# Side-chain substitutions in a minibinder for an RTX toxin-activating acyltransferase

The starting design was a helical minibinder of 87 residues with no reliably predicted position on its target, an RTX toxin-activating lysine-acyltransferase from Alphaproteobacteria. All structures and binding outcomes here were computed, not measured in an assay.

Target sequence: MHDNTNTNLEPGLDFTVLGESLALMAQCDLYRSRSIDQFGALVLPPMKLGQFRIWRRKGLAVALATWAYLDTDTEKAVLEDDTPLSPDEWSCGTNPVVMDLVAPFGDGFAASRDLVRTVFPGLAFKAVRRAADGRPRRVVQFAGLNADGQKVSRSSRIC

Starting binder sequence: MSRREQIRMHRRDIEDVLEDPLLQSFDAVFIAYEIRDDARENGEPELAALANDLASFAARTGNLQEIRAYVRENKARLDALFDEAAA

Modelled complex:
Amino acid sequence: MHDNTNTNLEPGLDFTVLGESLALMAQCDLYRSRSIDQFGALVLPPMKLGQFRIWRRKGLAVALATWAYLDTDTEKAVLEDDTPLSPDEWSCGTNPVVMDLVAPFGDGFAASRDLVRTVFPGLAFKAVRRAADGRPRRVVQFAGLNADGQKVSRSSRIC
Amino acid sequence: MSRREQIRMHRRDIEDVLEDPLLQSFDAVFIAYEIRDDARENGEPELAALANDLASFAARTGNLQEIRAYVRENKARLDALFDEAAA
């Protein structure tokens, strides 16, 4: 059996998580055509910061989310721009934005409910959904209370 | 935003469910919930109920082709309810 160790990866990276992220993105047309460089820009900074979650069913990865904490100017730029964040921008402020939610097997709604309950309890946060060209097309706003005290999620097109 | 404009955007969102090759199944759930919540806010219980059924189906199946078939099966009813809401 051949053992090939790649010593160029950042210390502390979990190869299982990286492989699971690649496998999930490969199941989605939006992500599977991205270059290796684009894949790295999407997953490596948030993984280093611990700003990601993998959901598993019976040991099999079924969903991935990554998020940033952005200042107001960077949040605005992300909502209007397809340029990925630089590594230092992933934690440049306090406004939570889910950058990618990848759930090719139908687990995305359950994952979003778990984000609301356990990652961002009591917080409003936004998630970006992208068009084929990578530009933000729609923002989903999660959490917030309606007049009855129920948490609500809303989806809107970007003007 | 006027109700007429909201309905126009909901119709476009439904077309995205049917035709957008990059849409994931959970996007359909969020689209359906938005239609439901707007319909509830506007006193449109039949539209809210249909949108809730779509959201529930989409969440259960997680399969985009099945969701599209469900939308197609219900398209005429959905459009009639959109027409009523936009009137």

Each trial made substitutions in the reference, meaning the best design up to that point, and was compared with it.

Trial 1. D13E/Q24D lengthened an acidic side chain in the binder's first helix and put a negative charge in the following loop. Neither old residue had dependable contacts. The variant's predicted binding underperformed the reference. It also lacked a settled pose, so contacts could not explain the decline.

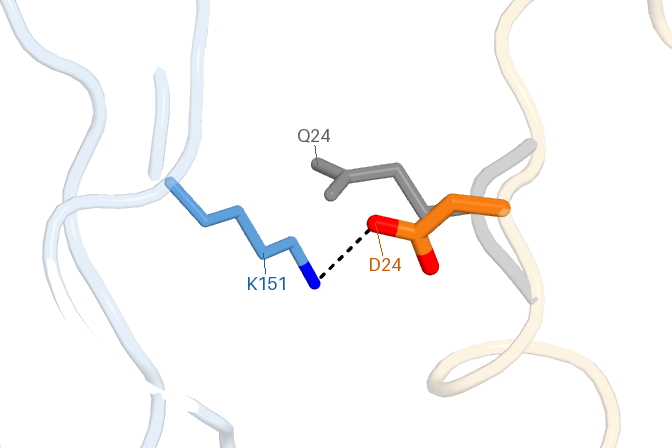
Q24D near target Lys151, with the old binder laid onto the new pose, the old side chain in gray, the new one in orange and the target in blue. Throughout, dashed lines are the polar contacts of just the one model drawn; some don't hold up in repeat predictions, and the text doesn't count them.

Trial 2. M9D/L22N made two hydrophobic binder residues polar, one in the first helix and one in the loop, neither with a known partner. The variant's modelled grip neither tightened nor loosened appreciably, and the reference stayed. Binder Asn22 rested against target Ala132, while binder Asp9 found no lasting contact.

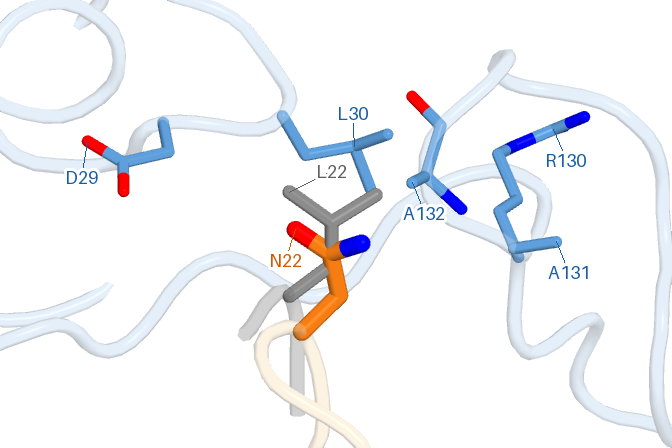
L22N beside target Asp29, Leu30, Arg130, Ala131 and Ala132.

Trial 3. D13W/Q24I put hydrophobic side chains in place of binder Asp13 and Gln24, whose partners remained undefined. Predicted binding was down against the reference. No trustworthy pose emerged to show why.

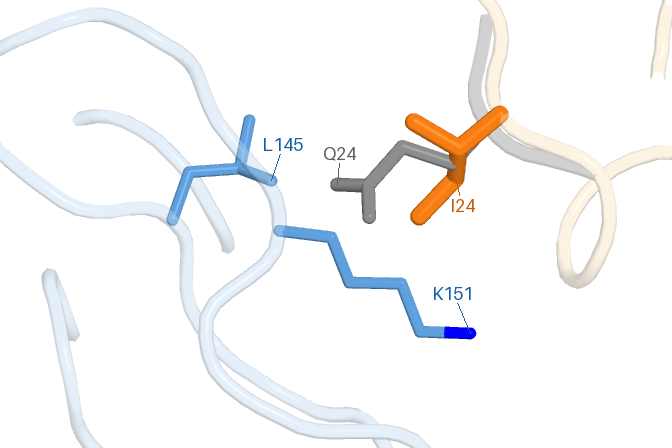
Q24I near target Leu145 and Lys151, with the old binder laid onto the new pose.

Trial 4. D27N/F30I removed a charge and an aromatic ring from the binder's second helix, where neither had an established contact. This binder was predicted to bind more weakly than the reference. Its placement was uncertain too, leaving the cause open.

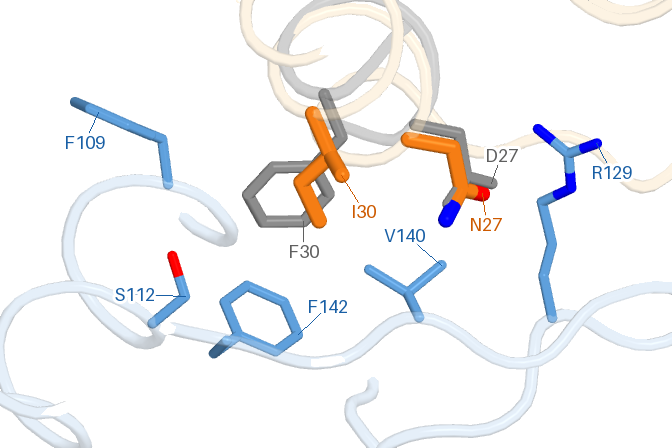
D27N/F30I with target Phe109, Ser112, Arg129, Val140 and Phe142.

Trial 5. R12E/F30Y reversed a charge in the binder's first helix and added a hydroxyl to a ring in the second. Neither old residue could be placed on the target. The computed verdict was a large improvement, and the variant became the reference. Binder Glu12 formed salt bridges with target Arg138 and Arg157. Binder Tyr30 lay against target Phe109, Ser112 and Phe142 and hydrogen-bonded to the serine. An acid probably suited the arginine cluster better than another arginine, while tyrosine could serve both aromatic and polar neighbors. The two contributions could not be separated.

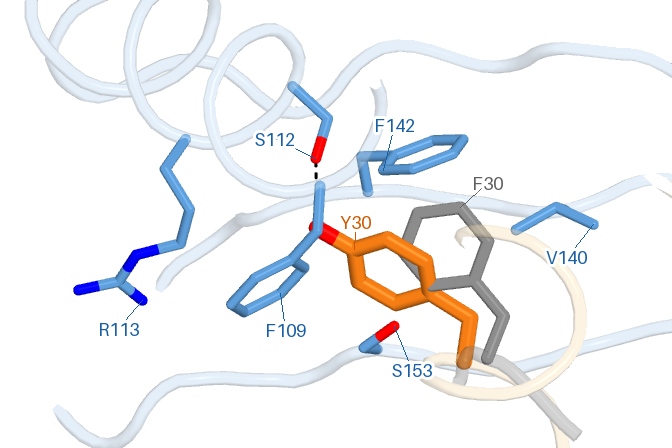
F30Y among target Phe109, Ser112, Arg113, Val140, Phe142 and Ser153.

Trial 6. M9R replaced binder Met9, which leaned on target Arg138 and Arg157 and made a backbone hydrogen bond with the former. In the prediction, the variant underperformed the reference. Binder Arg9 lay against target Arg157, and nearby salt bridges rearranged, with binder Glu12 losing target Arg138. Repulsion between like charges and the loss of methionine's packing may both have contributed.

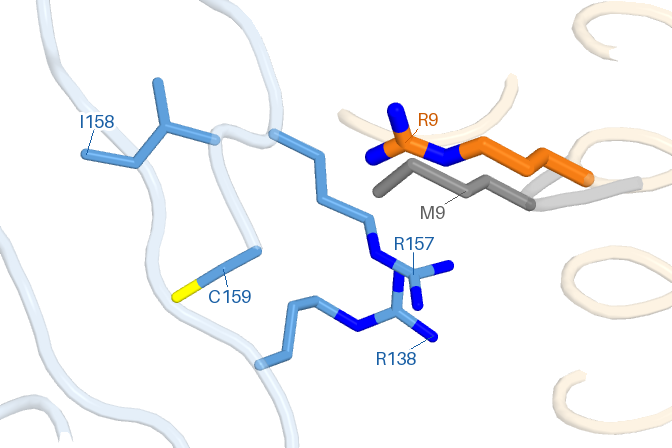
M9R beside target Arg138, Arg157, Ile158 and Cys159.

Trial 7. G62T added a branched side chain at binder Gly62, a loop residue that grazed target Gly106. The predicted grip loosened greatly. Binder Thr62 pressed against that glycine, and binder Asp16 gained packing with target Arg137. These contacts did not explain the loss. The loop may have needed a backbone shape that glycine adopts easily and threonine does not.

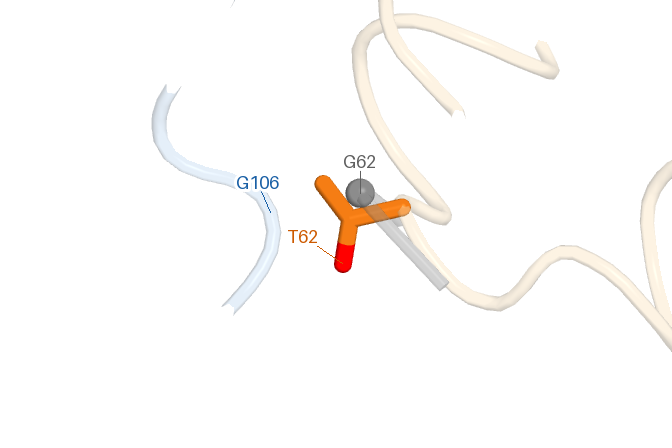
G62T next to target Gly106.

Trial 8. P21H/Y33W changed binder Pro21, a loop residue touching target Ala132, and binder Tyr33, which met target Phe109 from the second helix. Computed binding was sharply down against the reference. Binder His21 only brushed target Asp29, while binder Trp33 reached target Phe109 and Ser153. The pose shifted, and binder Glu12 and Asp13 lost salt bridges to target Arg138 and Arg129, respectively, although binder Asp27 picked up the latter. Either the loss of proline's rigidity or the bulkier ring could have displaced the first helix.

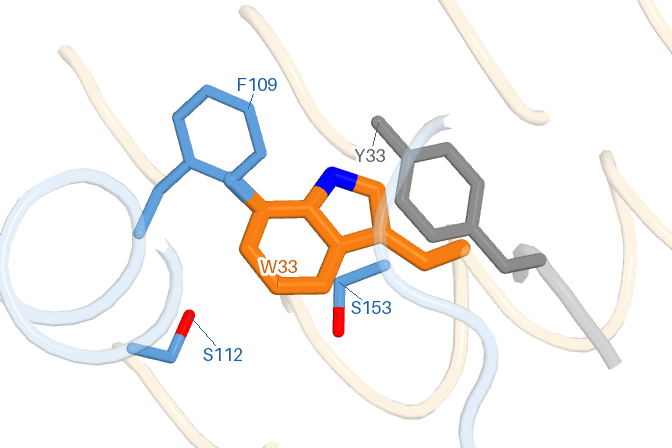
Y33W with target Phe109, Ser112 and Ser153.

Trial 9. L22V shortened binder Leu22, which sat in the loop against target Asp29, Leu30 and Ala132. This binder was predicted to bind far more strongly than the reference and replaced it. Valine kept those partners and added target Ala131, while binder Leu23 came to rest on target Arg129. The more compact side chain probably let the loop settle closer to the target.

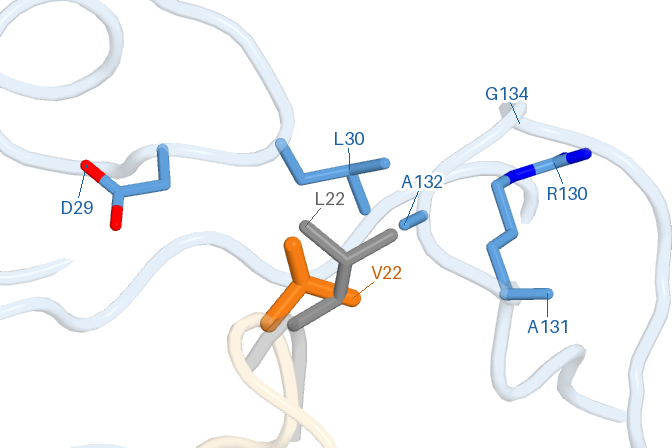
L22V among target Asp29, Leu30, Arg130, Ala131, Ala132 and Gly134.

Trial 10. F26V/D27Q altered neighbors in the second helix. Binder Phe26 had covered target Leu101, Ala103, Gly108 and Phe109, and binder Asp27 had touched target Arg129. The modelled verdict was severe impairment. Valine reached only target Gly108 and Phe109. Glutamine stayed on target Arg129, but binder Leu23 lost it. An underfilled hydrophobic patch was a plausible cause, though removing an acid near an arginine may also have mattered.

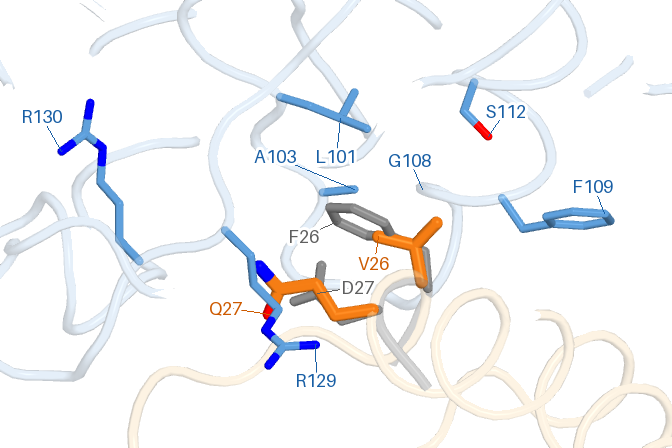
F26V/D27Q with target Leu101, Ala103, Gly108, Phe109 and Arg129.

Trial 11. Q6E/F26W charged binder Gln6, a first-helix residue without a steady partner, and enlarged binder Phe26 on that hydrophobic patch. The variant's predicted binding fell short of the reference. Binder Glu6 skimmed target Arg157. Binder Trp26 hydrogen-bonded to the backbone of target Leu101 but no longer met Ala103. Elsewhere, binder Glu34 gained a salt bridge to target Arg157, and binder Arg36 approached the like-charged target Lys151. The larger ring may have fitted less well, but its effect was not isolated.

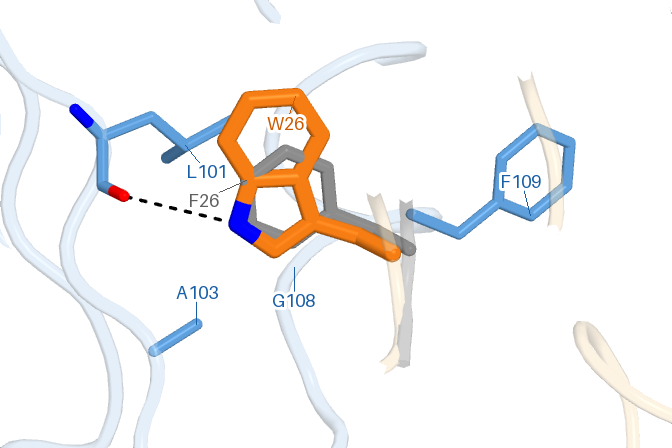
F26W against target Leu101, Ala103, Gly108 and Phe109.

Trial 12. M9Y put an aromatic ring at binder Met9, which by then lay along target Arg138, Ser156 and Arg157. The computed grip loosened. Tyrosine kept the arginines and hydrogen-bonded to target Arg157 but gave up Ser156, and binder Leu23 left target Arg129. As with M9R, the replacement may have followed this surface less closely than methionine.

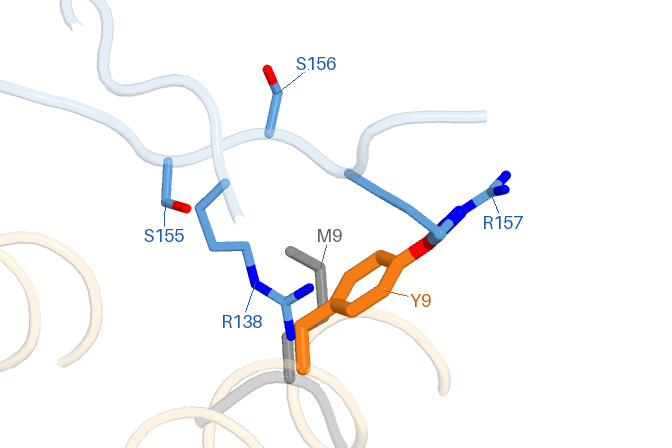
M9Y beside target Arg138, Ser155, Ser156 and Arg157.

Trial 13. E12Y/V29I replaced binder Glu12, salt-bridged to target Arg138 and Arg157, and binder Val29, which touched target Phe109 from the second helix. Predicted binding was far down against the reference. The variant could not be placed reliably. Losing the acid was a likely cause, although crowding by isoleucine could not be excluded.

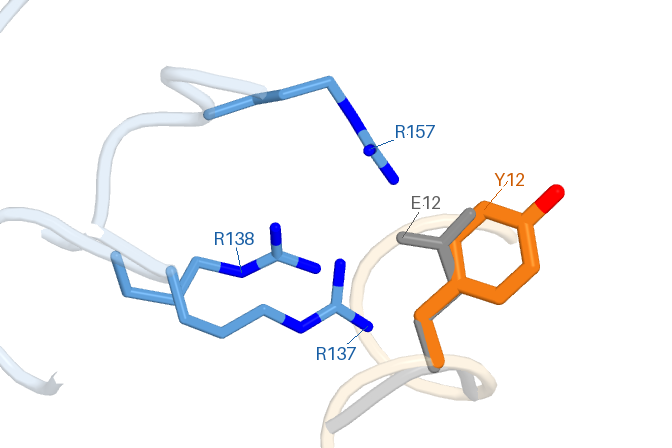
E12Y near target Arg137, Arg138 and Arg157, with the variant laid onto the earlier design's pose.

Trial 14. F26T changed only binder Phe26, the ring lying on target Leu101, Ala103, Gly108 and Phe109. This binder was expected to bind far more weakly than the reference. It had no dependable pose. Together with the valine and tryptophan variants, this suggested that the patch preferred a hydrophobic group of about phenylalanine's size.

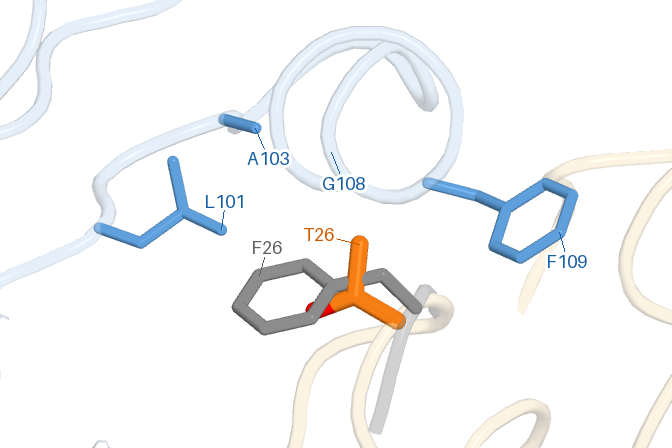
F26T near target Leu101, Ala103, Gly108 and Phe109, with the variant laid onto the earlier design's pose.

Trial 15. D16E/V22L lengthened binder Asp16, salt-bridged from the first helix to target Arg129 and Arg137, and binder Val22, nestled against target Asp29, Leu30, Ala131 and Ala132. The predicted verdict was a large impairment. Leucine lost target Ala131, and glutamate paired with target Arg137 and Arg138. Binder Met9 and Glu12 lost their hold on target Arg138, and binder Asp27 replaced Asp13 in bridging to target Arg129. Given trial 9, restoring leucine could have accounted for the drop alone, so the effect of D16E remained unclear.

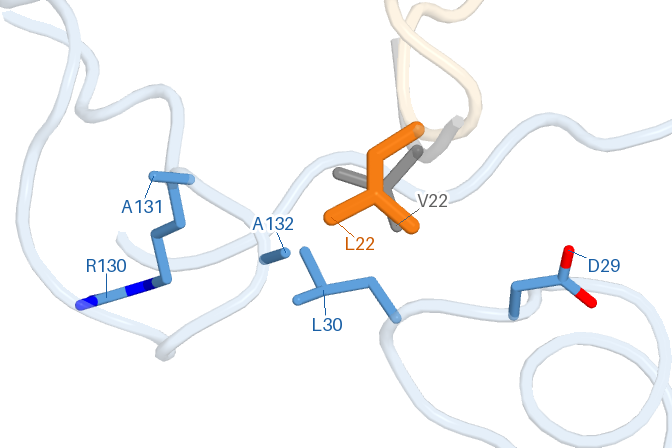
V22L among target Asp29, Leu30, Arg130, Ala131 and Ala132.

Trial 16. R8E/D20N reversed the charge of binder Arg8, in the first helix close to target Arg157, and neutralized binder Asp20, a loop residue in glancing contact with target Arg129 and Arg130. The variant's predicted binding outperformed the reference, and both substitutions were kept. Binder Glu8 only grazed target Arg157, while binder Asn20 hydrogen-bonded to the backbone of target Arg130 and rested on Ala132. Among other shifts, binder Pro21 gained target Ala132, while binder Val22 lost target Ala131 and binder Asp16 and Leu23 lost target Arg129. Relief of repulsion, the new backbone bond or both probably outweighed those losses.

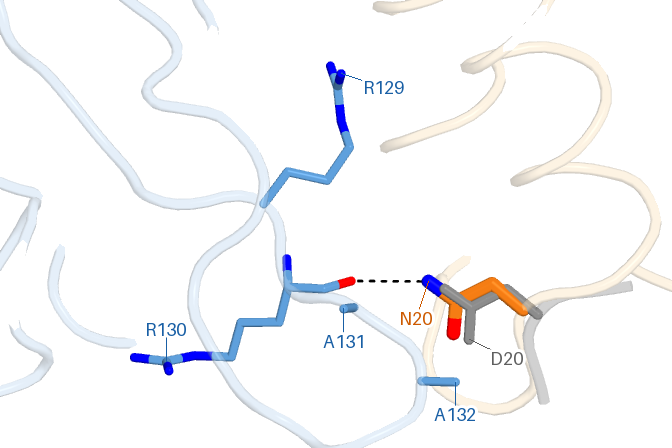
D20N with target Arg129, Arg130, Ala131 and Ala132.

The best design overall came from trial 16 and carried R8E/R12E/D20N/L22V/F30Y. It was predicted to bind far better than the start, with a confidently modelled interface.

Final binder sequence: MSRREQIEMHREDIEDVLENPVLQSFDAVYIAYEIRDDARENGEPELAALANDLASFAARTGNLQEIRAYVRENKARLDALFDEAAA

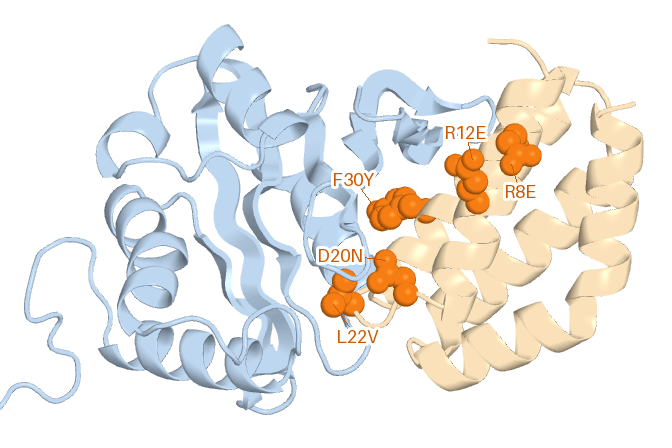
The whole final complex, with the target in pale blue, the binder in pale orange and side chains that differ from the start as orange spheres.

Against this target, the predictions favored an acidic first helix, with binder Glu12, Asp13 and Asp16 facing the cluster of target Arg129, Arg137, Arg138 and Arg157, and a flexible, hydrophobic binder Met9 alongside. In the loop they favored compact residues, with binder Asn20, Pro21 and Val22 around target Ala132, plus binder Gln24 hydrogen-bonding to the backbone of target Leu101 and Ala103. Hydrophobic and aromatic binder residues Phe26, Val29, Tyr30, Tyr33 and Ala59 surrounded target Phe109. Farther along, in pairings no trial changed directly, binder Asp38 and Glu41 met target Arg154, and binder Arg40 met target Asp148.

Single substitutions in the binder argued against arginine or tyrosine at position 9, leucine in place of valine at 22, and threonine at 26 or 62. Paired ones suggested, less firmly, avoiding positive charge at 8 and 12 and any resizing of Phe26. Since added hydrogen bonds did not always help, the predictions favored getting charge and size to match first: acids toward the arginines, a close-fitting loop, and phenylalanine on the hydrophobic patch.